Researcher: The target is a bacterial pyridoxamine 5'-phosphate oxidase N-terminal domain-containing protein.

Target sequence: MTAKLKKEIFAYFKQTQPVYLATNDGNEPRVRPVTLIWFEEKFWIATGSSDAKVKQLFSNDNIEFCLPIKDDKNMGYIRGAGIAEIMEDLVTRTKIADNIEFIKHFWQDPSDPDFVLLHIDLQEIEYLPIGQMLATRMKI

Starting binder: MKTIKERFEELAENFSQERLNELMARISQYKTQEEIEAFLRNMSDDELEAVHVQAIQLFMLGENSELLYMAMDAVKAVQKERQ

The two are predicted to dock like this:
């Protein structure tokens, strides 16, 4: 991926934003909205320990998210594929919880066992620029 | 402490979606956190928790507005006043 294209694509990522996350439940795909966190040049997701995606990720850590993008007239998307890693490190969980505003409403204490933090090791992007007919898939 | 799932389950058992929609519609008419707090001071503890959990659910479903953050913060402020 060229530096110019990477800058163009990554300009769409906000500190927090909704995306659709795909996971694997055996041979069955599952998808739901999640809040994608972009912080310190890394991707994160916070979720509850009882959420079905947590068990699914223990079995198969491959994921893909889809971020729809649009302007007034046209649409596109960014699909990010990679590996989800559960972060057990309290230092990391505390840093994310302290800097990402919505987390305190879900979990007041970063040591709460219901607070599960995922790091997304993004390996591949598929990018459909707004108003274009063809997407390009590229490795990171 | 209750898990997020337990909080959602309790909300679903104790409040109708119509009631929650009415509360959230009233909150959406305000422009500042202080106005929302004033409205929320008339609520029971159960209603405050219901507003909070409904706001959390809307956030999970992709609503990421300043109003939603103000509503969540207003609930916490009123709850703290009652401690």
């Amino acid at each position: 991926m060229t530096a110019k294209l990477k800058k163009e694509i990554f300009a769409y990522f906000k500190q927090t934003q909704p995306v659709y996350l795909a996971t694997n439940d055996g041979n069955e795909p599952r998808v739901r909205p999640v809040t994608l966190i972009w912080f310190e040049e890394k991707f994160w997701i916070a979720t509850g320990s009882s959420d079905a995606k947590v068990k699914q990720l223990f079995s198969n850590d491959n994921i893909e998210f889809c971020l729809p993008i649009k302007d007034d007239k046209n649409m596109g998307y960014i699909r990010g594929a990679g590996i989800a890693e559960i972060m057990e490190d309290l230092v990391t969980r505390t840093k994310i919880a302290d800097n990402i505003e919505f987390i305190k409403h879900f979990w007041q204490d970063p040591s709460d066992p219901d607070f599960v933090l995922l790091h997304i090791d993004l390996q591949e992007i598929e990018y459909l620029p707004i108003g274009q007919m063809l997407a390009t898939r590229m490795k990171i | 402490m209750k898990t997020i799932k337990e909080r959602f389950e309790e909300l679903a058992e104790n409040f109708s979606q119509e009631r929650l929609n009415e509360l959230m519609a009233r909150i959406s008419q305000y422009k500042t956190q202080e106005e929302i707090e004033a409205f929320l001071r008339n609520m029971s503890d159960d209603e405050l928790e219901a507003v909070h959990v409904q706001a959390i659910q809307l956030f999970m479903l992709g609503e990421n507005s300043e109003l939603l953050y103000m509503a969540m913060d207003a609930v916490k402020a009123v709850q703290k006043e009652r401690q």

Modeller: All structures and effects described here come from computational predictions, not measurements.

Researcher: The first variant is Ile27Leu/His52Phe. The binder's Ile27, in helix 2, has no steady contact with the target, while His52, in helix 4, hydrogen-bonds to target His105. What happens?

Modeller: Predicted binding is reduced, and the binder has no reliable placement. Phenylalanine cannot make that hydrogen bond, which may matter, though Ile27Leu could also contribute. The starting binder remains the working design.

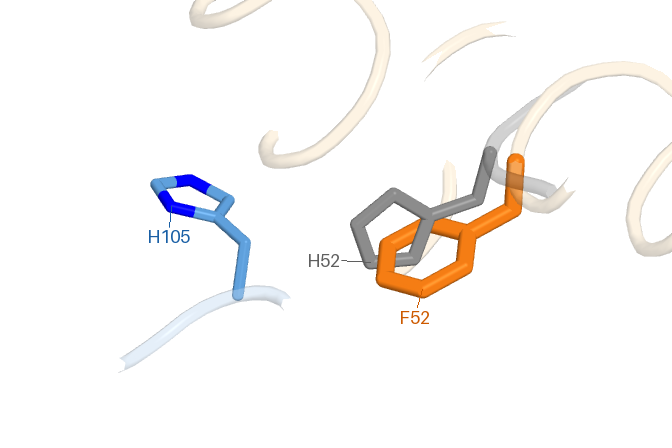
His52Phe beside target His105, with the old side chain gray, the new one orange and target residues blue. In every panel, a dashed line is a polar contact in that particular model; the text counts only contacts that most of the models share.

Researcher: What about Met1Gln/Gly62Met? Both are loop positions, with Met1 grazing target Asp112 and Gly62 grazing target Pro18.

Modeller: Predicted binding is essentially unchanged, so neither edit is kept. The new residues still only skim the target. Binder Glu63 gains contact with Pro18, while binder Phe59 loses contact with target Thr35 and Phe106, and these shifts may offset each other.

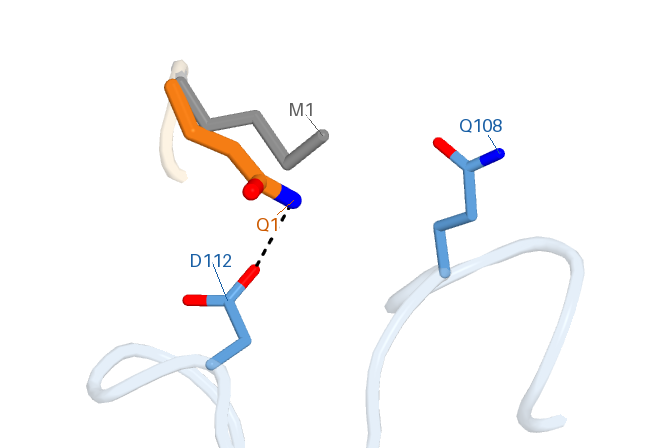
Met1Gln with target Gln108 and Asp112.

Researcher: In Thr3His/Tyr69Ile, the binder's loop residue Thr3 starts out against target Asp114, and Tyr69, in helix 5, lies against target Glu101 and Phe102.

Modeller: This variant is predicted to bind worse and is dropped. Its position on the target is uncertain. Isoleucine may lack the reach and flat face that tyrosine offers the target helix, but the two edits cannot be separated.

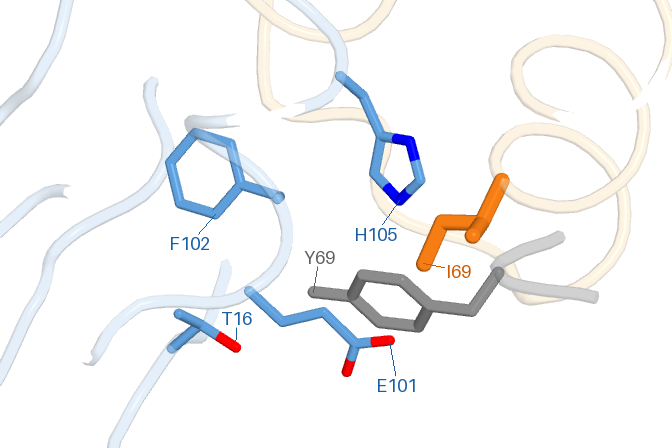
Tyr69Ile with target Thr16, Glu101, Phe102 and His105.

Researcher: And Ile56Met alone? Ile56, in binder helix 4, rests on target His105 and Phe106.

Modeller: Predicted affinity increases greatly, and this becomes the working design. Met56 touches only Phe106. Elsewhere, binder Ile4 reaches target Gly48, Tyr69 gains contact with His105, and His52 hydrogen-bonds to the backbone of His105 instead of its side chain. Flexible, unbranched methionine probably lets the surrounding residues settle more closely while keeping a nonpolar contact.

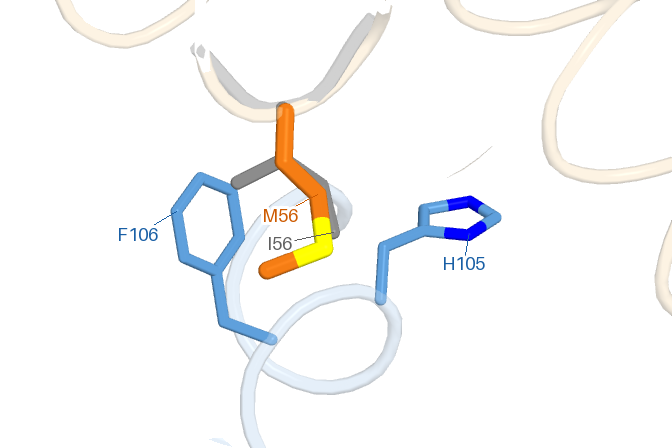
Ile56Met with target His105 and Phe106.

Researcher: Take Thr3Val/Ile4Ser. Thr3 touches target Asp114. Ile4, in binder helix 1, sits against target Gly48, Phe106 and Trp107, with a backbone hydrogen bond to Asp114.

Modeller: The pair is predicted to destabilize the complex severely, leaving no dependable pose, and is discarded. Small, polar serine probably cannot cover those aromatic rings as isoleucine does. Valine also removes the hydroxyl at position 3, which may add to the loss.

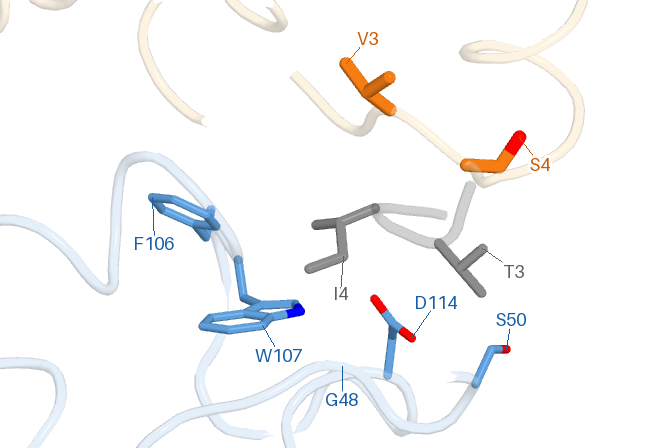
Ile4Ser and Thr3Val, overlaid on the earlier pose, with target Gly48, Ser50, Phe106, Trp107 and Asp114.

Researcher: How does Met72Leu fare? Met72, in binder helix 5, leans on target His105.

Modeller: Predicted binding is sharply reduced, so Met72 stays. The binder cannot be placed with confidence. Both residues are hydrophobic, so shape is the likely issue: branched leucine may not fit against the histidine ring as the slimmer methionine does.

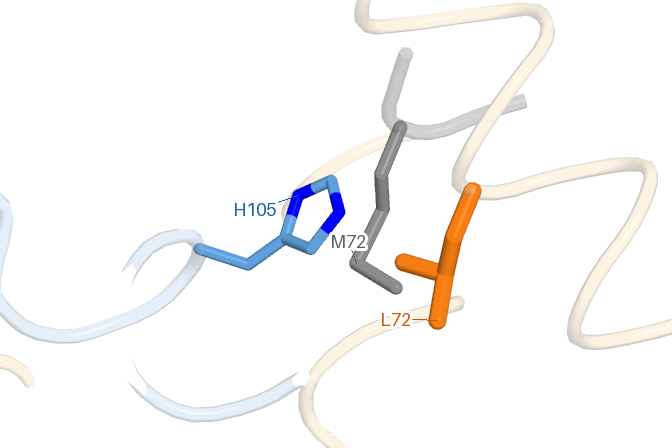
Met72Leu beside target His105.

Researcher: Consider Tyr69Glu/Asp73Asn, both in binder helix 5. Tyr69 covers target Glu101, Phe102 and His105. Asp73 hydrogen-bonds to His105 but lies near the like-charged Glu101.

Modeller: The variant is predicted to bind far more weakly and is set aside, with no clear pose. Asparagine removes one negative charge near Glu101, but glutamate adds another and gives up the aromatic ring, which plausibly outweighs any relief.

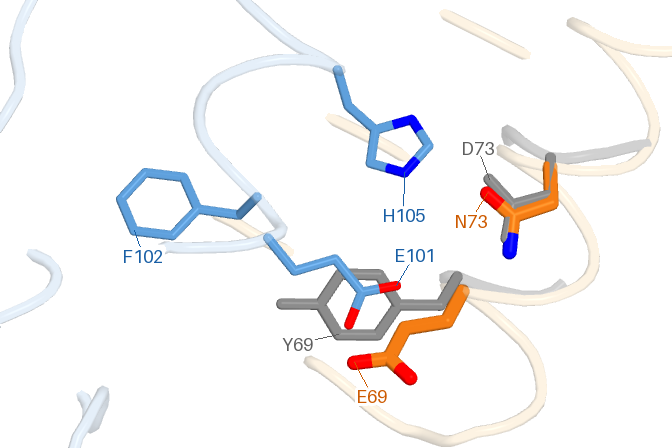
Tyr69Glu and Asp73Asn, overlaid on the earlier pose, with target Glu101, Phe102 and His105.

Researcher: What of Arg7Leu/Lys76Gln? Arg7, in binder helix 1, only brushes target His105 and Phe106. Lys76, in helix 5, lies against His105 and hydrogen-bonds to it and to the backbone of target Lys104.

Modeller: Predicted affinity decreases steeply, and the working design stands. With no trustworthy pose to inspect, the cause is unclear. Glutamine can still form hydrogen bonds, and Arg7 may matter more than its light contact suggests.

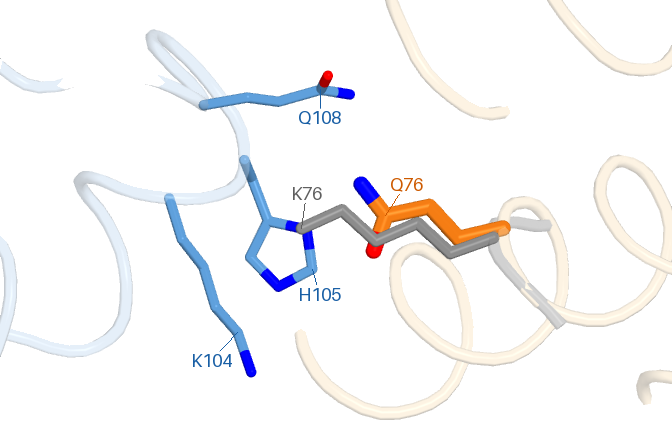
Lys76Gln with target Lys104, His105 and Gln108.

Researcher: Then Met56Arg/Asp73Pro. Binder Met56 touches target Phe106, and Asp73 still bonds to His105 close to Glu101.

Modeller: It is predicted to bind much worse, has no settled placement and is not kept. Arginine brings charge into a nonpolar contact, and proline, lacking a backbone NH, tends to disrupt helices. Either could be enough.

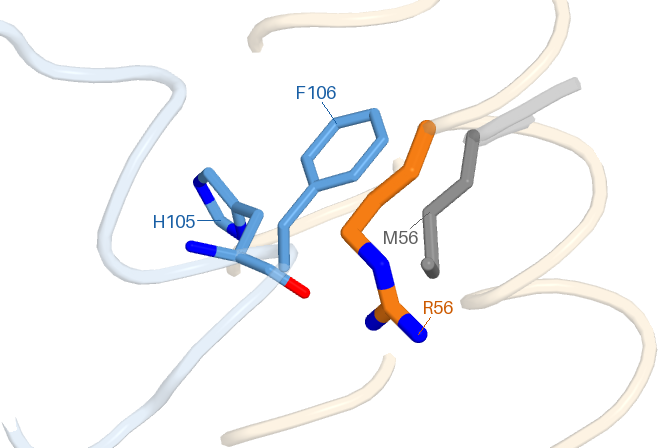
Met56Arg, overlaid on the earlier pose, with target His105 and Phe106.

Researcher: Asp73Ser/Lys76Glu changes the binder's Asp73, bonded to target His105 near Glu101, and Lys76, which contacts His105 and the Lys104 backbone. What is the result?

Modeller: Predicted binding is improved, and both edits enter the working design. Ser73 only grazes Glu101 and His105, while Glu76 lies against His105 and hydrogen-bonds to it. The bonds from position 76 to Lys104 and from binder His52 to the His105 backbone disappear. Removing the repulsion with Glu101 while keeping a polar partner for His105 may explain the gain, though neither edit is seen alone.

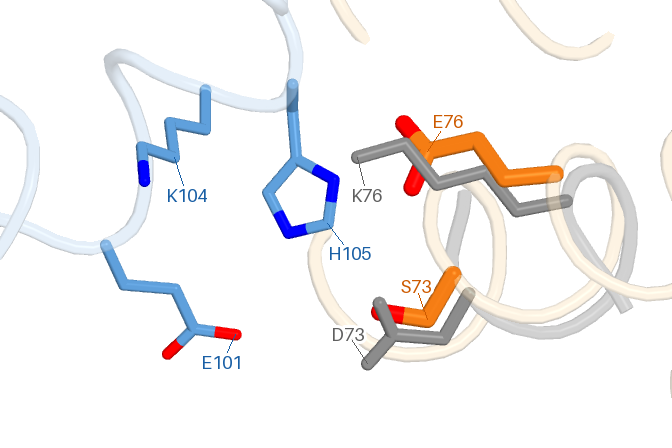
Lys76Glu and Asp73Ser with target Glu101, Lys104 and His105.

Researcher: How about Gln54Tyr/Asn64Gln? Gln54, in binder helix 4, has no consistent target contact, and the loop residue Asn64 skims target Gln17, Pro18 and Thr35.

Modeller: The pair is predicted to bind more tightly and is carried forward. Gln64 rests on Pro18 and hydrogen-bonds to Thr35, although binder Phe59 loses its Thr35 contact. Glutamine's extra length may bring its amide within reach of that target strand. Tyr54 makes no steady contact, but an indirect contribution is possible.

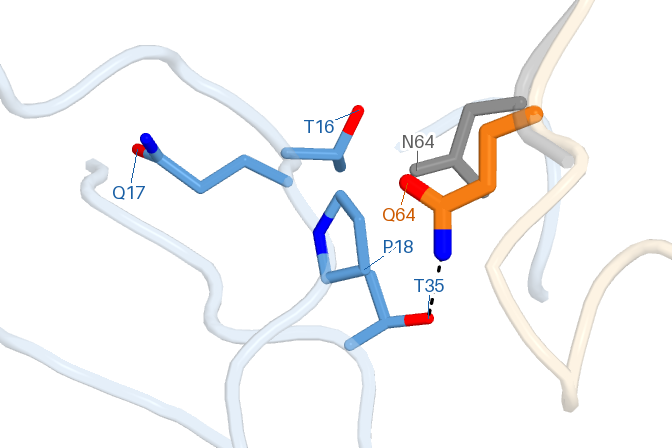
Asn64Gln with target Thr16, Gln17, Pro18 and Thr35.

Researcher: In Met56Ala/Met60Tyr, both original residues sit in binder helix 4 against target Phe106.

Modeller: Predicted affinity decreases drastically, so both methionines stay. No convincing pose emerges. Alanine may leave a gap beside Phe106, and the rigid tyrosine ring may be too bulky for the space methionine fills.

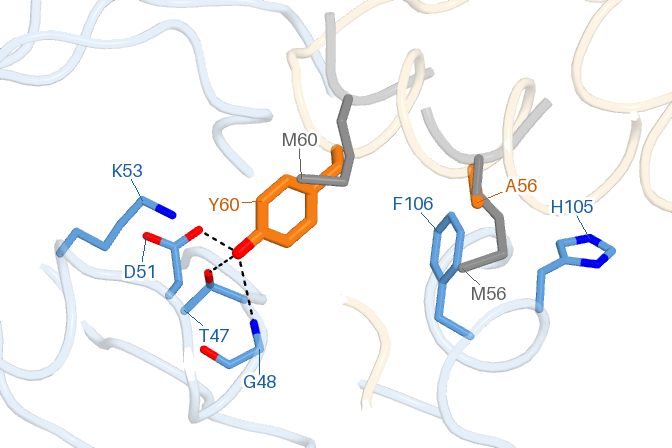
Met60Tyr and Met56Ala with target Thr47, Gly48, Asp51, Lys53, His105 and Phe106.

Researcher: And Lys5Arg/Tyr69Arg? Lys5, in binder helix 1, touches target Ser50, while Tyr69 spans target Glu101, Phe102 and His105.

Modeller: This is predicted to destabilize the complex greatly and is dropped. Arg5 keeps the Ser50 contact, and Arg69 forms a salt bridge with Glu101 and a hydrogen bond to target Thr16. However, the tyrosine's packing is gone, as is binder Gln64's contact with Pro18. The new polar bonds apparently cannot replace the ring.

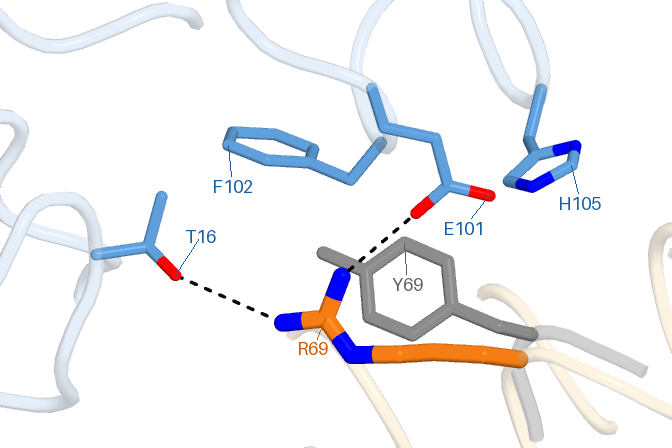
Tyr69Arg with target Thr16, Glu101, Phe102 and His105.

Researcher: What about Arg26Lys/Leu68Ile, in binder helices 2 and 5? Neither original residue has a steady contact with the target.

Modeller: The variant is predicted to bind better and becomes the working design. The new residues make no steady target contact either, but binder Phe59 regains Thr35. A small shift within the binder is conceivable, although the contacts do not really explain the gain.

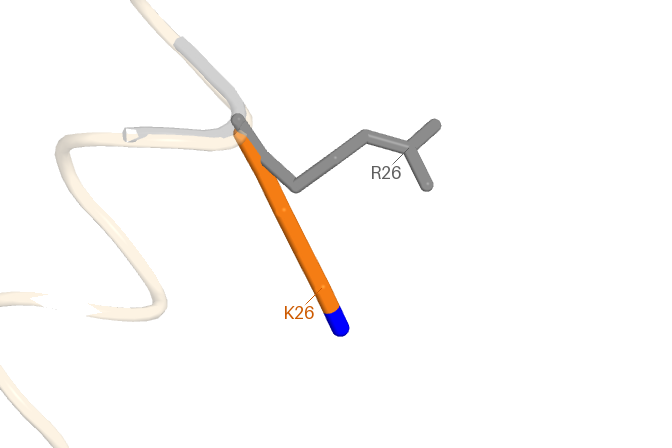
Arg26Lys, with no target residue near enough to be drawn.

Researcher: Take Leu61Glu/Val75Leu. Leu61, in binder helix 4, lightly touches target Pro33, and Val75, in helix 5, has no regular target contact.

Modeller: Predicted binding is heavily reduced, the pose becomes uncertain, and neither edit is kept. So little direct contact hardly accounts for this. A charge at 61 or extra bulk at 75 might disturb the binder's own packing.

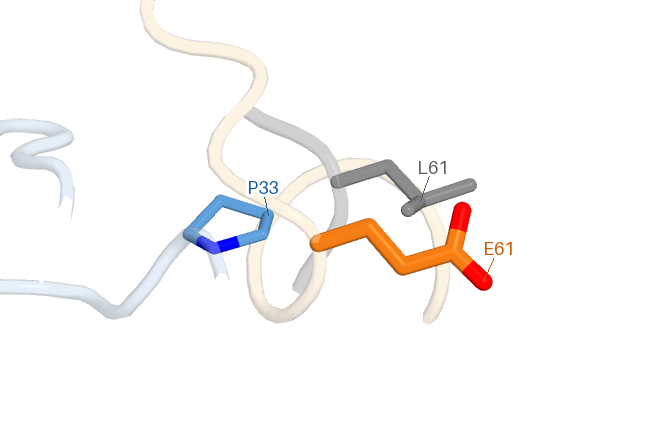
Leu61Glu beside target Pro33.

Researcher: How does Met60Lys/Gln64Arg do? The binder's Met60 lies on target Phe106, and Gln64 hydrogen-bonds to target Thr35.

Modeller: It is predicted to bind far more weakly, so the working design stands. Lys60 still touches Phe106 and Arg64 still bonds to Thr35, while binder Ile4 loses Gly48. Similar contacts can hide different chemistry: partly burying the new positive charges may be costly.

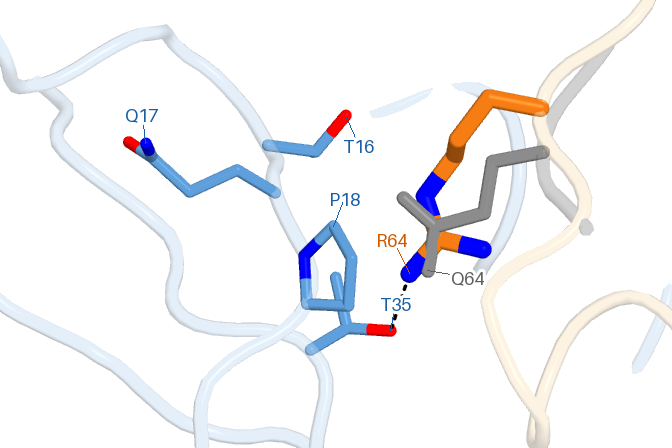
Gln64Arg with target Thr16, Gln17, Pro18 and Thr35.

Researcher: Consider Tyr69Asp/Glu76Lys. Binder Tyr69 covers target Glu101, Phe102 and His105, and Glu76 lies against His105 and bonds to it.

Modeller: Predicted affinity decreases, and the variant is set aside. Asp69 makes no steady contact. Lys76 touches His105 and bonds to the Lys104 backbone instead. Binder Arg7 and His52 gain bonds to His105 and Met1 settles on Asp112, while Lys5 leaves Ser50. Earlier working designs also have Lys76, so losing the tyrosine seems the likelier cause, though the reversal may contribute.

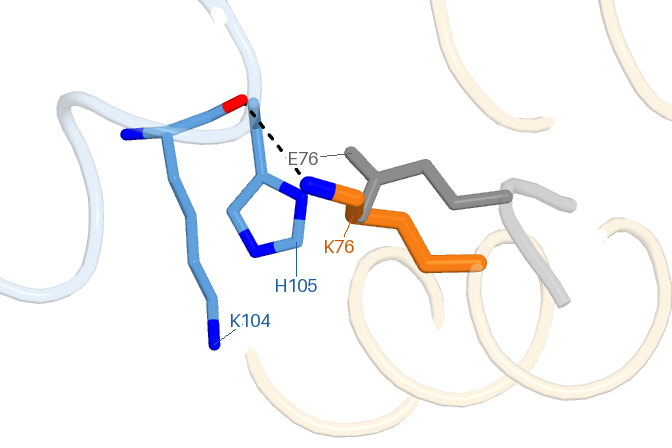
Glu76Lys with target Lys104 and His105.

Researcher: And Leu61Lys/Gln64Ala? Binder Leu61 brushes target Pro33, and Gln64 holds its hydrogen bond to Thr35.

Modeller: The pair is predicted to bind much worse and is discarded, with no reliable pose. Alanine cannot make that side-chain bond. Both variants with a charge at 61 also fare poorly, hinting that it should stay nonpolar, though each carries a second edit.

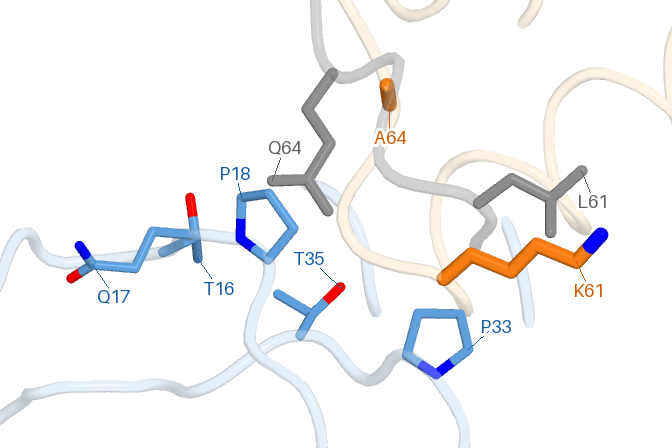
Gln64Ala and Leu61Lys, overlaid on the earlier pose, with target Thr16, Gln17, Pro18, Pro33 and Thr35.

Researcher: Which design is best overall?

Modeller: The one carrying Arg26Lys/Gln54Tyr/Ile56Met/Asn64Gln/Leu68Ile/Asp73Ser/Lys76Glu. It is predicted to bind far better than the starting binder, with a confidently modelled interface.

Final binder: MKTIKERFEELAENFSQERLNELMAKISQYKTQEEIEAFLRNMSDDELEAVHVYAMQLFMLGEQSELIYMAMSAVEAVQKERQ

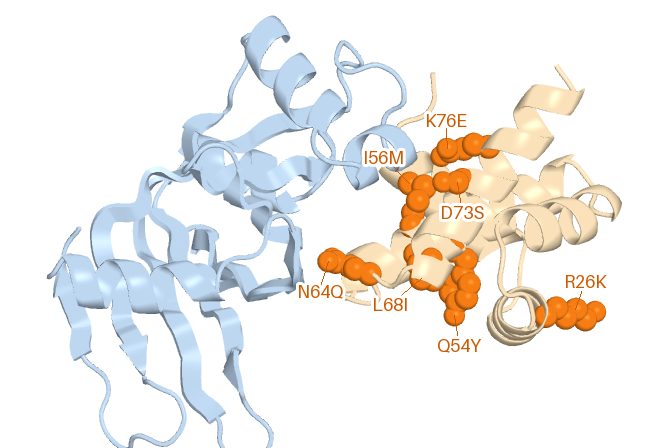
The final complex, with the target pale blue, the binder pale orange and side chains that differ from the start as orange spheres.

Researcher: What does this target want from a binder?

Modeller: The predictions favor close, largely nonpolar packing around the target helix bearing Glu101, Phe102, His105 and Phe106. On the binder, Ile4, Met56, Phe59 and Met60 surround Phe106, while Tyr69 and Met72 lie against His105, with the tyrosine also covering Glu101 and Phe102. The clearest evidence, from single edits, favors flexible methionine over isoleucine at 56 and over leucine at 72.

Paired edits suggest keeping a hydrophobic side chain at 4 and an aromatic ring at 69. At the edges they favor Gln64 bonding to target Thr35, Glu76 bonding to His105, and a small neutral serine at 73 near Glu101. The predictions argue against charges at 56, 60, 61 or 69, against shrinking the residues around Phe106, against proline in helix 5, and against trading the tyrosine's packing for a salt bridge.